Q: The target is immunity protein Imm1 from Lachnospiraceae: MIVKKALYDEWKSNINYGGIVQVTSWDEVEKLIYSLDGLKHTQVIFTDEEEDSLICIGGGNEGFYNVYITLDDNESFYDLVNPYGRNDKVLHLVTGGQLGDFEEEICVTIDMVLLAAKTFCMEGVVEEDLTWNYRK

The starting antibody Fv, with its heavy (H:) and light (L:) chains each numbered sequentially, is: VH: EVQLQQSGAELVKPGASVKLSCTASGFTVTKYAMHWVKQRPEQGLEWIGRIRRDIGITKYDPKFQGKATITADTSSNSAYLQLSSLTSEDTAVYYCSRSEGPRGLDYWGQGTLVTVSA VL: DIQMTQSPSSLSASLGGKVTITCKASQDVRNALAWYQHKPGKGPRLLIHYVDELEPGIPSRFSGSGSGRDYSFSISNLEPEDIATYYCLQHGQGRTFGGGTKLEIK

Modelled complex:
């Protein structure tokens, strides 16, 4: 597995008790993704400590998530697209402990999250069989 | 330096099969999708399909389903295109190329001419 | 499946001049569009990735623009080495080439 660690949040009132954990298997990654509920756990980042590559997964409230990948230390991004979502409709997700407005087009379901995360965490690449918006 | 070296020209009879090779250097085929592209004489480029990783995950343009079979071999760092039941419509130059994730085709082989002649 | 319509199919221009080639997709390709140069006897060469990102070693006289379904590619200060066929490729959903544009310099 290319990913070595996860940065997660854990909110209690207005204080983040989250931290960094080492990850060694897909099962550990999957467990952290499933813990996202948009309340206590609102964001998790998976990365290799020696690389400028990461996947960031936020939300989890009402079964919706926002996902992005950078392979180049935040110089460019791949935003995961929900092909059934609209770009003129907004959903409200909590990411990093903050309520935000996200276009429905970039609010994805758990099945898409898991596929994107598995490909990135195991292989260090962006899953080409999903739809992505590329931005600089 | 990234390079893709393709096998030599083929002269084959209708109804036969042919297998073309594309050997990579400067990268491993397991970290990239390997693509095949067809160009008939005086015509444009047509995407045939691609293979991802060494476990054989493939995707084809519908026009090539049943005609083309794409494989890869990590021990030789190579990708292959097999064309079956050859007809004169299969006479073309065939290119291999690669991509990283959802990106376009960044490096290309030199092409292999296949001529189908009675 | 996504269709790509490339225009014009052929083009003749003077040295030092400028040409523009267009590609229209049958649906939004989300800026996943690349441009290639193809000369006889060689493999295609990637010039521009994701609409406007020049590949390393490609001169700045090559440029791209567009979004959604409509994309353009331009060559300024035309040189004799620019004689080639040019293709767009959408890579947002599968891969689809445009029909190509043959460029001649007179």
């Amino acid at each position: 597995m290319i990913v070595k660690k996860a940065l997660y949040d854990e909110w209690k009132s207005n204080i983040n008790y989250g931290g960094i954990v080492q990850v060694t298997s897909w099962d550990e990654v999957e467990k952290l993704i499933y813990s996202l509920d948009g309340l206590k756990h609102t964001q998790v980042i998976f990365t290799d400590e020696e690389e400028d590559s990461l996947i960031c997964i936020g939300g989890g409230n009402e079964g919706f998530y926002n996902v992005y990948i950078t392979l180049d230390d935040n110089e460019s991004f791949y935003d995961l697209v929900n092909p059934y979502g609209r770009n003129d409709k907004v959903l409200h997700l909590v990411t990093g402990g903050q309520l935000g407005d996200f276009e429905e087009e970039i609010c994805v379901t758990i099945d898409m999250v898991l596929l994107a995360a598995k490909t990135f965490c195991m292989e260090g690449v962006v899953e080409e069989d999903l739809t992505w918006n590329y931005r600089k | 330096e990234v390079q893709l070296q393709q096998s030599g020209a083929e002269l084959v009879k209708p109804g036969a099969s042919v297998k073309l090779s594309c050997t990579a250097s400067g990268f491993t085929v397991t970290k990239y999708a390997m693509h095949w592209v067809k160009q008939r004489p005086e015509q444009g480029l047509e995407w045939i399909g691609r293979i991802r990783r060494d476990i054989g995950i493939t995707k084809y343009d519908p026009k090539f389903q049943g005609k083309a079979t794409i494989t890869a071999d990590t021990s030789s760092n190579s990708a292959y295109l097999q064309l079956s039941s050859l007809t004169s419509e299969d006479t073309a130059v065939y290119y291999c190329s690669r991509s990283e994730g959802p990106r376009g085709l960044d490096y290309w082989g030199q092409g292999t001419l296949v001529t189908v002649s009675a | 499946d996504i269709q790509m319509t490339q225009s014009p199919s052929s083009l003749s221009a003077s040295l030092g001049g400028k040409v523009t080639i267009t590609c229209k997709a049958s649906q939004d390709v989300r800026n996943a569009l690349a441009w290639y140069q193809h000369k006889p006897g060689k493999g295609p060469r990637l010039l521009i990735h994701y609409v406007d990102e020049l590949e390393p070693g490609i001169p700045s006289r090559f440029s791209g623009s567009g979004s959604g379904r409509d994309y353009s590619f331009s060559i300024s200060n035309l040189e004799p080495e620019d004689i080639a066929t040019y293709y767009c490729l959408q890579h947002g959903q599968g891969r689809t080439f445009g029909g190509g544009t043959k460029l001649e310099i007179k």

A: All structures and binding effects described here come from computed predictions, not laboratory measurements.

Q: After H:D54S, how well does this binder bind?

A: Probably better than before, so this mutant becomes the reference. Neither side chain makes a steady contact from this CDR-H2 position, so contacts don't explain the gain. Removing a negative charge near the target's acidic E123 may help.

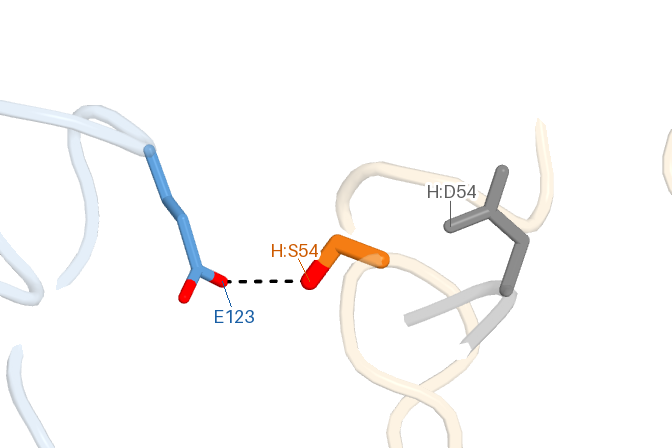
H:D54S near E123, with the old binder laid onto the new pose, the old side chain gray, the new one orange and target residues blue. Only one of the repeated predictions is pictured each time, with dashes for its possible hydrogen bonds; the discussion ignores those that don't recur across predictions.

Q: Would the H:G101N mutant bind less well than the reference?

A: Yes, far less well in the prediction. The CDR-H3 glycine only brushes target V126 and E128. Asparagine packs against both and V125, and hydrogen-bonds to E128 and the V126 backbone, while L:Q93 gains a bond to T131. But three contacts disappear: H:R52 with D129, H:P102 with W132 and H:R103 with Y78. Making room for the side chain seems to disturb its neighbours.

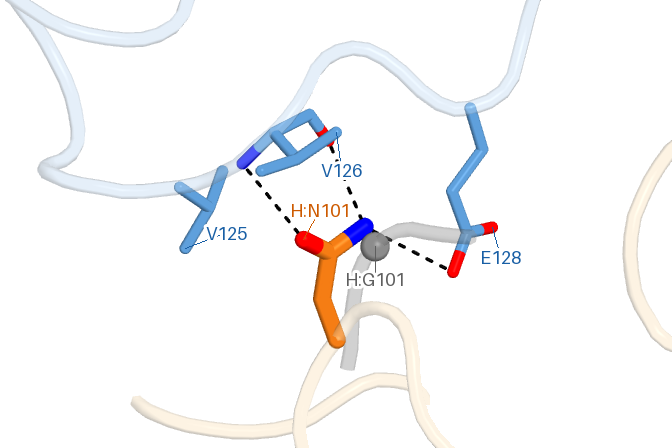
H:G101N with target V125, V126 and E128.

Q: Is L:Y50R predicted to be a stronger binder or a weaker one?

A: A much weaker one. The CDR-L2 tyrosine rests against target Y134, and with arginine the model cannot place the binder reliably. A flexible, charged chain is probably a poor substitute for that aromatic ring.

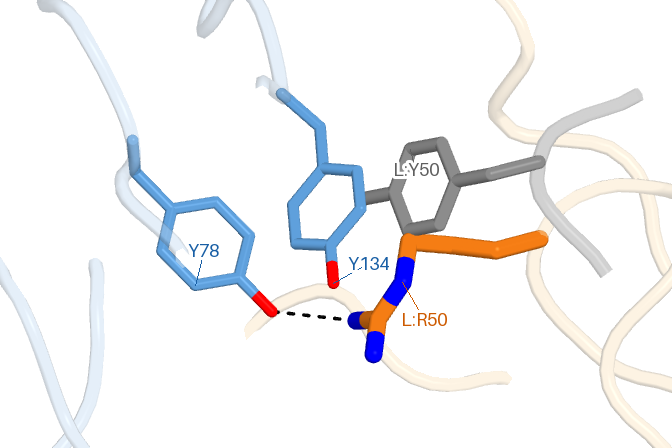
L:Y50R with target Y78 and Y134.

Q: Is binding gained or reduced with L:E53D?

A: Neither; predicted binding is about the same, and the reference keeps glutamate. That CDR-L2 residue packs against target Y134 and hydrogen-bonds to it, whereas the shorter aspartate just grazes Y134 and K136. The hydrogen bond therefore looks dispensable, at least while the negative charge remains.

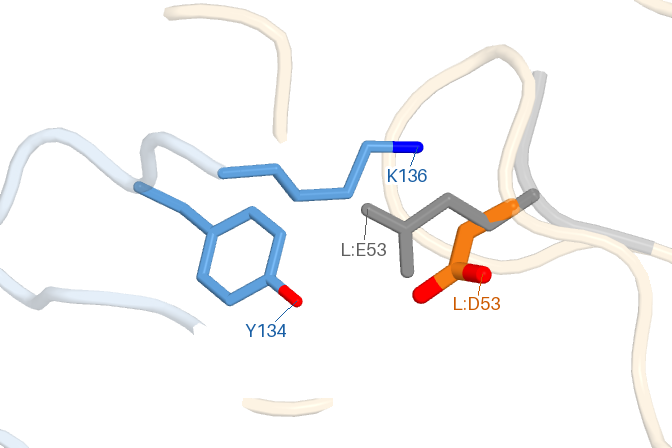
L:E53D with target Y134 and K136.

Q: Is H:E100D tolerated without loss of affinity?

A: No, predicted affinity drops. Both acids make only marginal contact with target L71 from CDR-H3, so the local contacts offer no explanation. Farther away, L:R30 stops packing against V81, which may reflect a shift in how the binder sits.

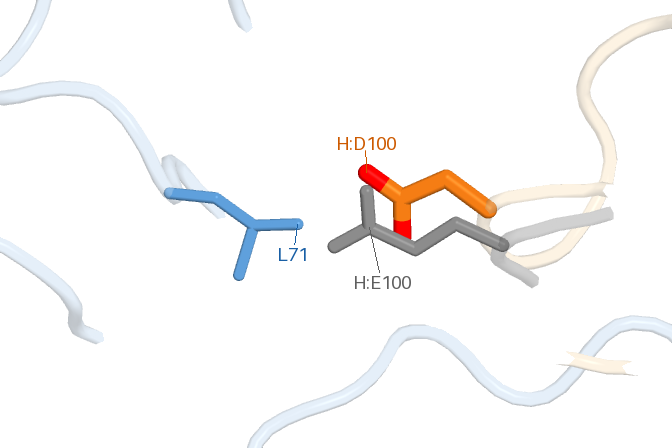
H:E100D with target L71.

Q: How well does the binder bind after H:R50L?

A: Probably far less well than before. This CDR-H2 arginine lies against target E128 and forms salt bridges with both E128 and D129. The leucine mutant yields no trustworthy pose, plausibly because a hydrophobic side chain cannot pair with those acids.

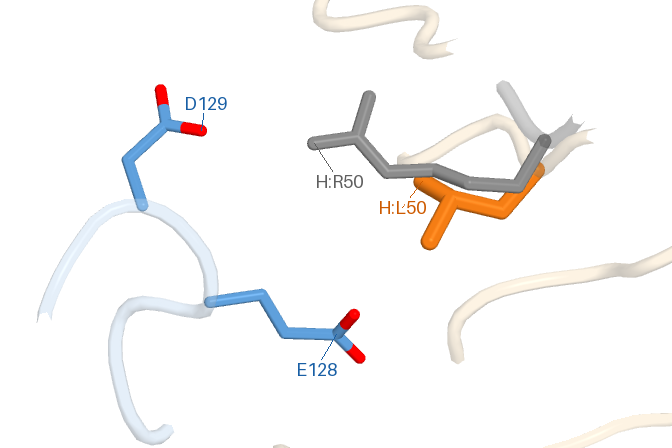
H:R50L with target E128 and D129.

Q: Would H:G101Y bind less well than the reference?

A: Yes, the prediction is far worse, and the model settles on no dependable arrangement. Glycine sits close to target V126 and E128, where there is probably no room for a ring.

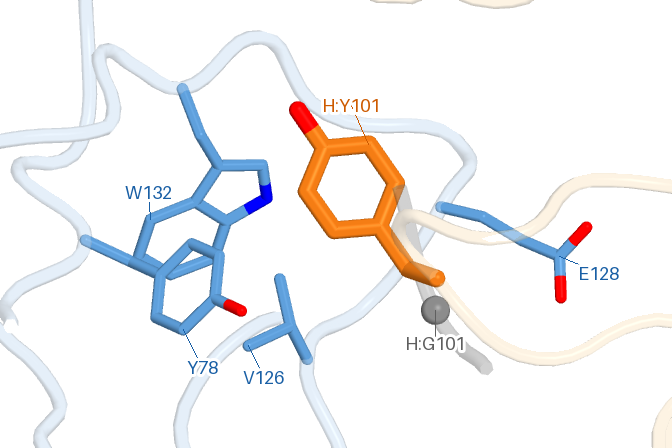
H:G101Y with target Y78, V126, E128 and W132.

Q: Which better describes L:E53R, a stronger binder or a weaker one?

A: A weaker one, as modelled. Glutamate's contacts with target Y134 go, and arginine lies against K136 instead. That brings two positive charges together, a likely source of the loss.

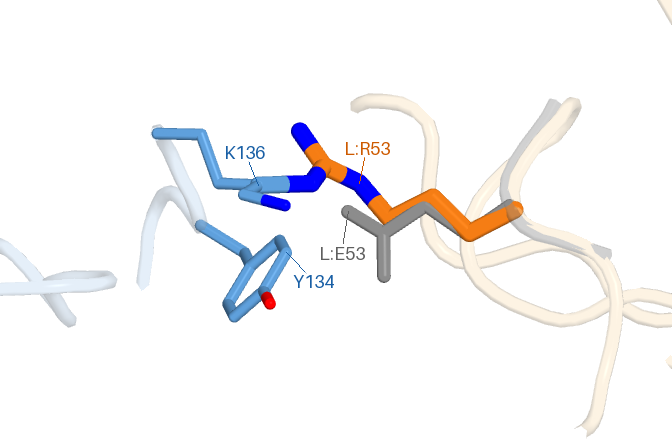
L:E53R with target Y134 and K136.

Q: Does L:E53F gain binding or reduce it?

A: It sharply reduces predicted binding. Phenylalanine packs against target Y134 and K136, and new packing appears between L:H49 and Y134 and between H:E100 and L71. However, glutamate's hydrogen bond to Y134 is gone, as is the one from L:R30 to N133. Since aspartate is tolerated and arginine is not, this position appears to value negative charge above extra packing.

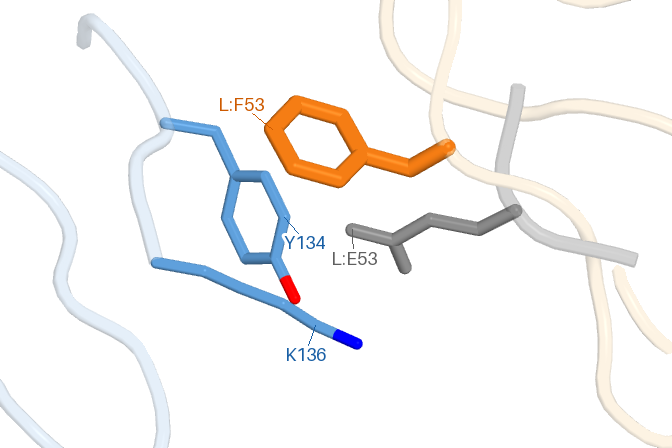
L:E53F with target Y134 and K136.

Q: Can the binder take H:R50P without losing affinity?

A: No, the predicted loss is large. Proline makes no lasting contact, giving up arginine's salt bridges to target E128 and D129. H:R52 also loses D129, and H:P102 loses W132. As with leucine, the missing positive charge is a likely cause, and proline may strain the backbone too.

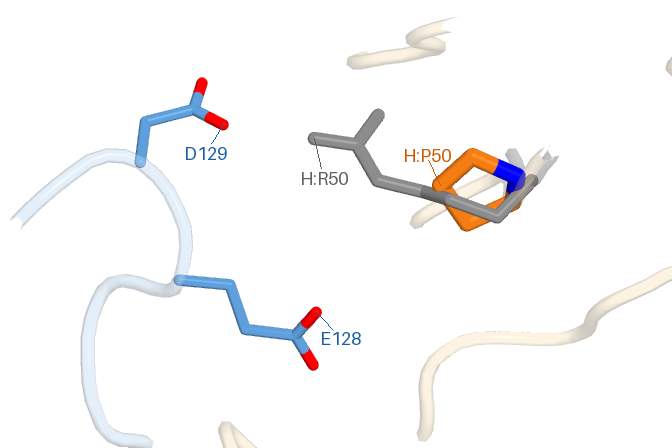
H:R50P with target E128 and D129.

Q: After H:P102S, how well does it bind?

A: Probably much less well. This CDR-H3 proline nestles among target Y78, V126, E128 and W132, and with serine the binder's placement becomes uncertain. A small polar side chain presumably supplies neither the ring's nonpolar surface nor its stiffening of the loop.

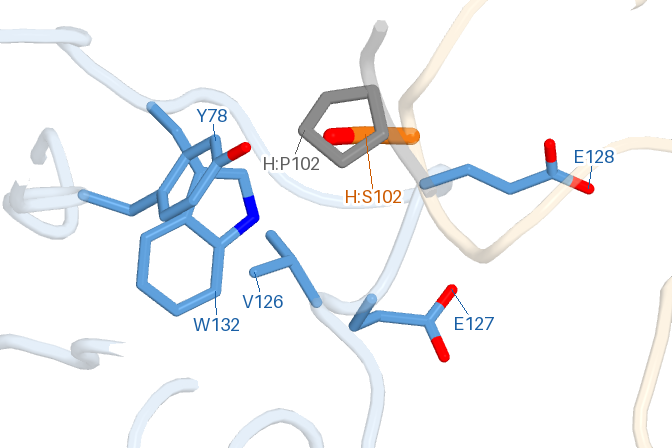
H:P102S with target Y78, V126, E127, E128 and W132.

Q: Would the H:K59H mutant bind less well than the reference?

A: Yes, it is expected to bind less well. The CDR-H2 lysine forms a salt bridge with target D129, while histidine holds no steady contact. Being shorter and mostly uncharged, it probably cannot maintain that pairing.

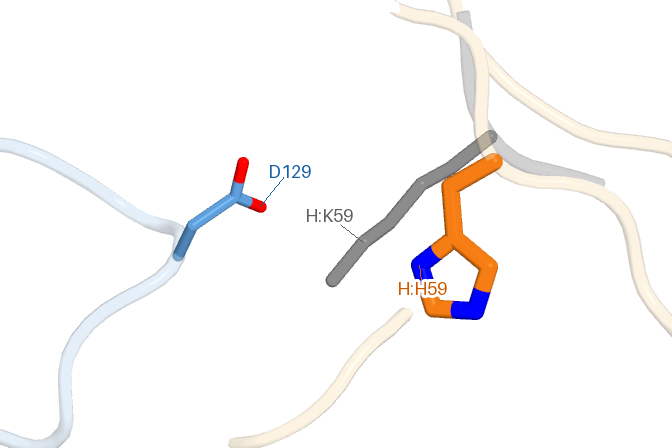
H:K59H with target D129.

Q: Is H:G101M a stronger binder than the reference, or a weaker one?

A: A far weaker one in the prediction, with no reliable pose. Even flexible methionine fares badly in place of glycine's light touch on target V126 and E128. Together with asparagine and tyrosine, this suggests a need for glycine's small size or its backbone freedom.

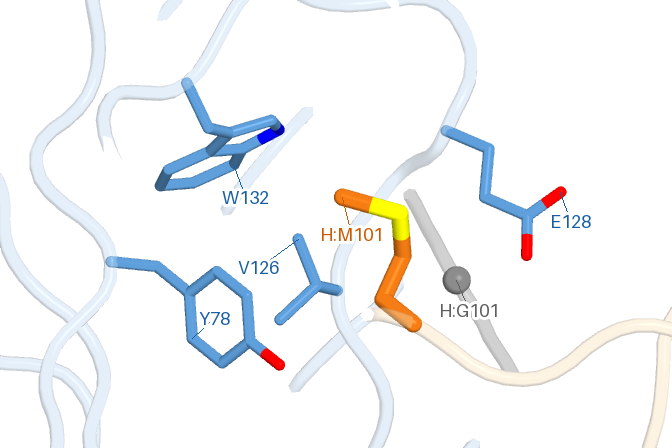
H:G101M with target Y78, V126, E128 and W132.

Q: Is binding gained or reduced with H:S99D?

A: Predicted binding is greatly reduced. Serine, at the start of CDR-H3, just reaches target E128, and the aspartate mutant has no well-defined pose. Repulsion between the two acids is a plausible reason.

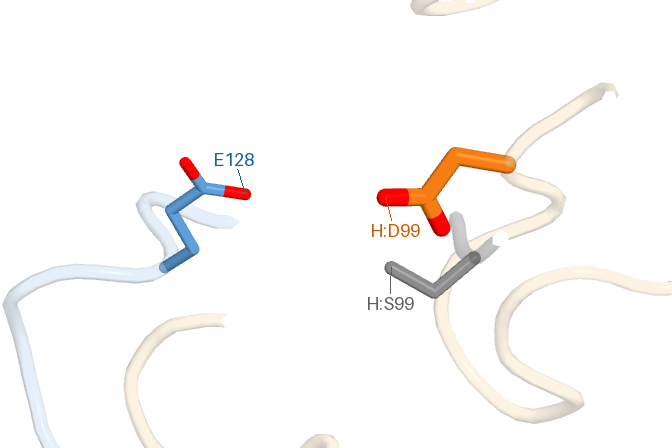
H:S99D with target E128.

Q: Is H:R103F tolerated with no cost in affinity?

A: No, computed affinity falls steeply. The CDR-H3 arginine hydrogen-bonds to target Y78, which phenylalanine's side chain cannot do. The resulting pose is too uncertain to show whether the lost bond, the lost charge or the ring's shape matters most.

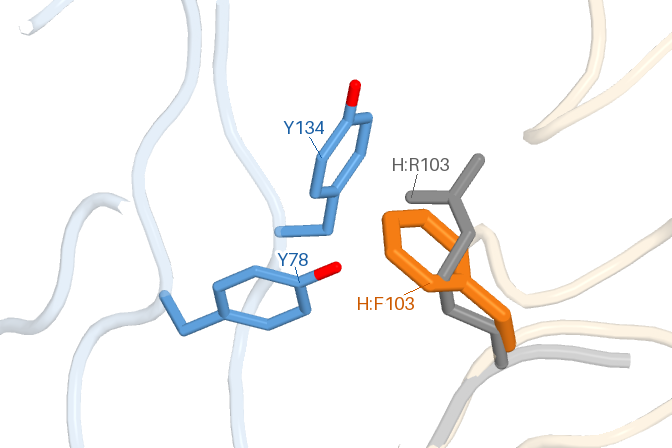
H:R103F with target Y78 and Y134.

Q: With H:A33N, how well does the binder bind?

A: Probably better than before, and this mutant is the new reference. The CDR-H1 alanine scarcely reaches target E128, whereas asparagine packs against it and hydrogen-bonds to it. H:S99 now bonds to E128 as well, H:R52 bonds to T119, and H:R53 packs against V125. Two salt bridges are lost, H:R50 with E128 and H:R52 with D129. Surrounding E128 with neutral hydrogen-bond donors seems to be part of a favorable exchange.

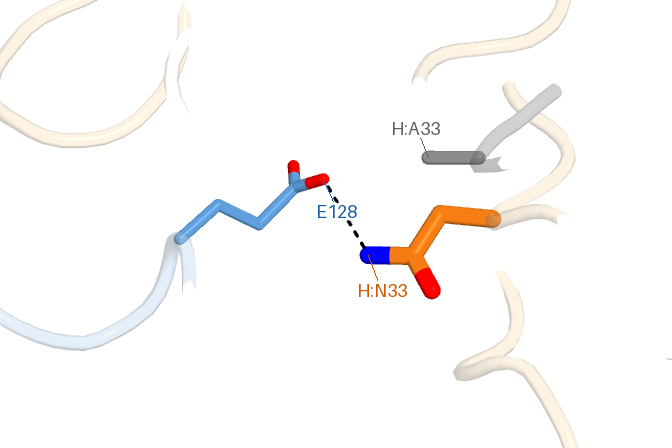
H:A33N with target E128.

Q: Would L:R30Y bind less well than that reference?

A: No, it is predicted to bind better, and it is carried forward. The CDR-L1 arginine packs against target V81, forms a salt bridge with E105 and hydrogen-bonds to N133. Tyrosine gives up both polar contacts and lies across V81, P83 and T131. L:Y50 gains a hydrogen bond to the W132 backbone, the L:G92 backbone bonds to T131, and L:Q93 packs against P83. The ring probably suits this largely nonpolar patch and lets the light chain settle more snugly.

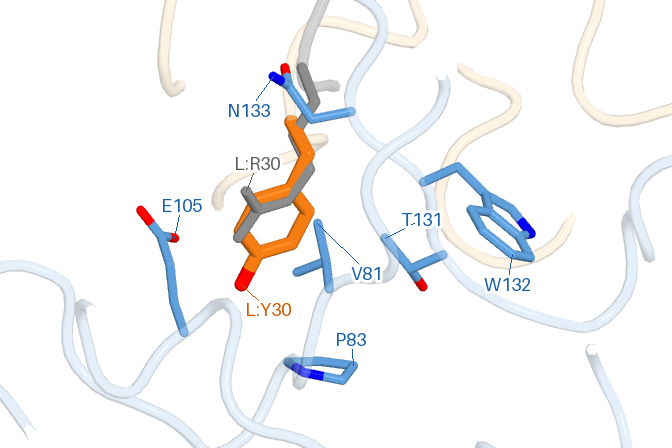
L:R30Y with target V81, P83, E105, T131, W132 and N133.

Q: Which design is best overall?

A: The one combining H:D54S, H:A33N and L:R30Y. It is predicted to bind far better than the start, with a confidently modelled interface in which H:S54 also hydrogen-bonds to target E123.

Its sequence is: VH: EVQLQQSGAELVKPGASVKLSCTASGFTVTKYNMHWVKQRPEQGLEWIGRIRRSIGITKYDPKFQGKATITADTSSNSAYLQLSSLTSEDTAVYYCSRSEGPRGLDYWGQGTLVTVSA VL: DIQMTQSPSSLSASLGGKVTITCKASQDVYNALAWYQHKPGKGPRLLIHYVDELEPGIPSRFSGSGSGRDYSFSISNLEPEDIATYYCLQHGQGRTFGGGTKLEIK

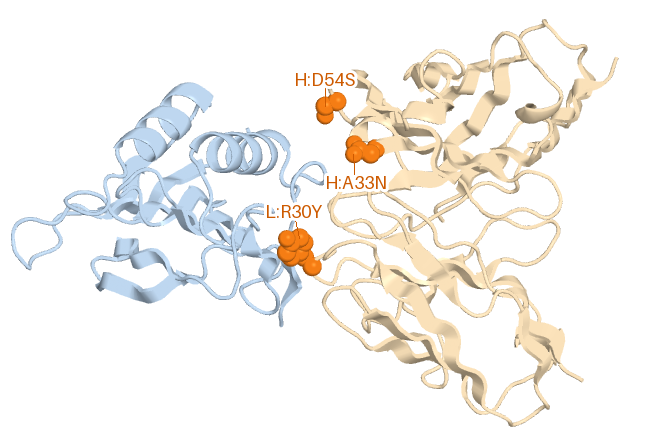
The final complex, with the target pale blue, the binder pale orange and side chains that differ from the start as orange spheres.

Q: What does this target want from a binder?

A: The predictions favor positive charges and hydrogen-bond donors facing its acidic stretch. H:R50 and H:K59 pair with D129, H:R52 with E123 and E127, H:R53 with E123, and L:R95 with E128. E128 also takes hydrogen bonds from H:N33, H:S99 and the H:G101 backbone.

In CDR-H3 they favor glycine at H:101 and proline at H:102, the latter against Y78, V126, E128 and W132. They also prefer glutamate to aspartate at H:100, and arginine to phenylalanine at H:103, although that arginine's bond to Y78 is absent from the final model. On the light chain they favor tyrosine at L:30 over V81 and P83, tyrosine at L:50 against Y134, and either acid at L:53 near K136.

They argue against acids at H:54 or H:99, added bulk at H:101, removing the positive charge at H:50 or H:59, and a basic or aromatic residue at L:53. Extra contacts alone are a poor guide, since a mutation can add several while costing its neighbours theirs.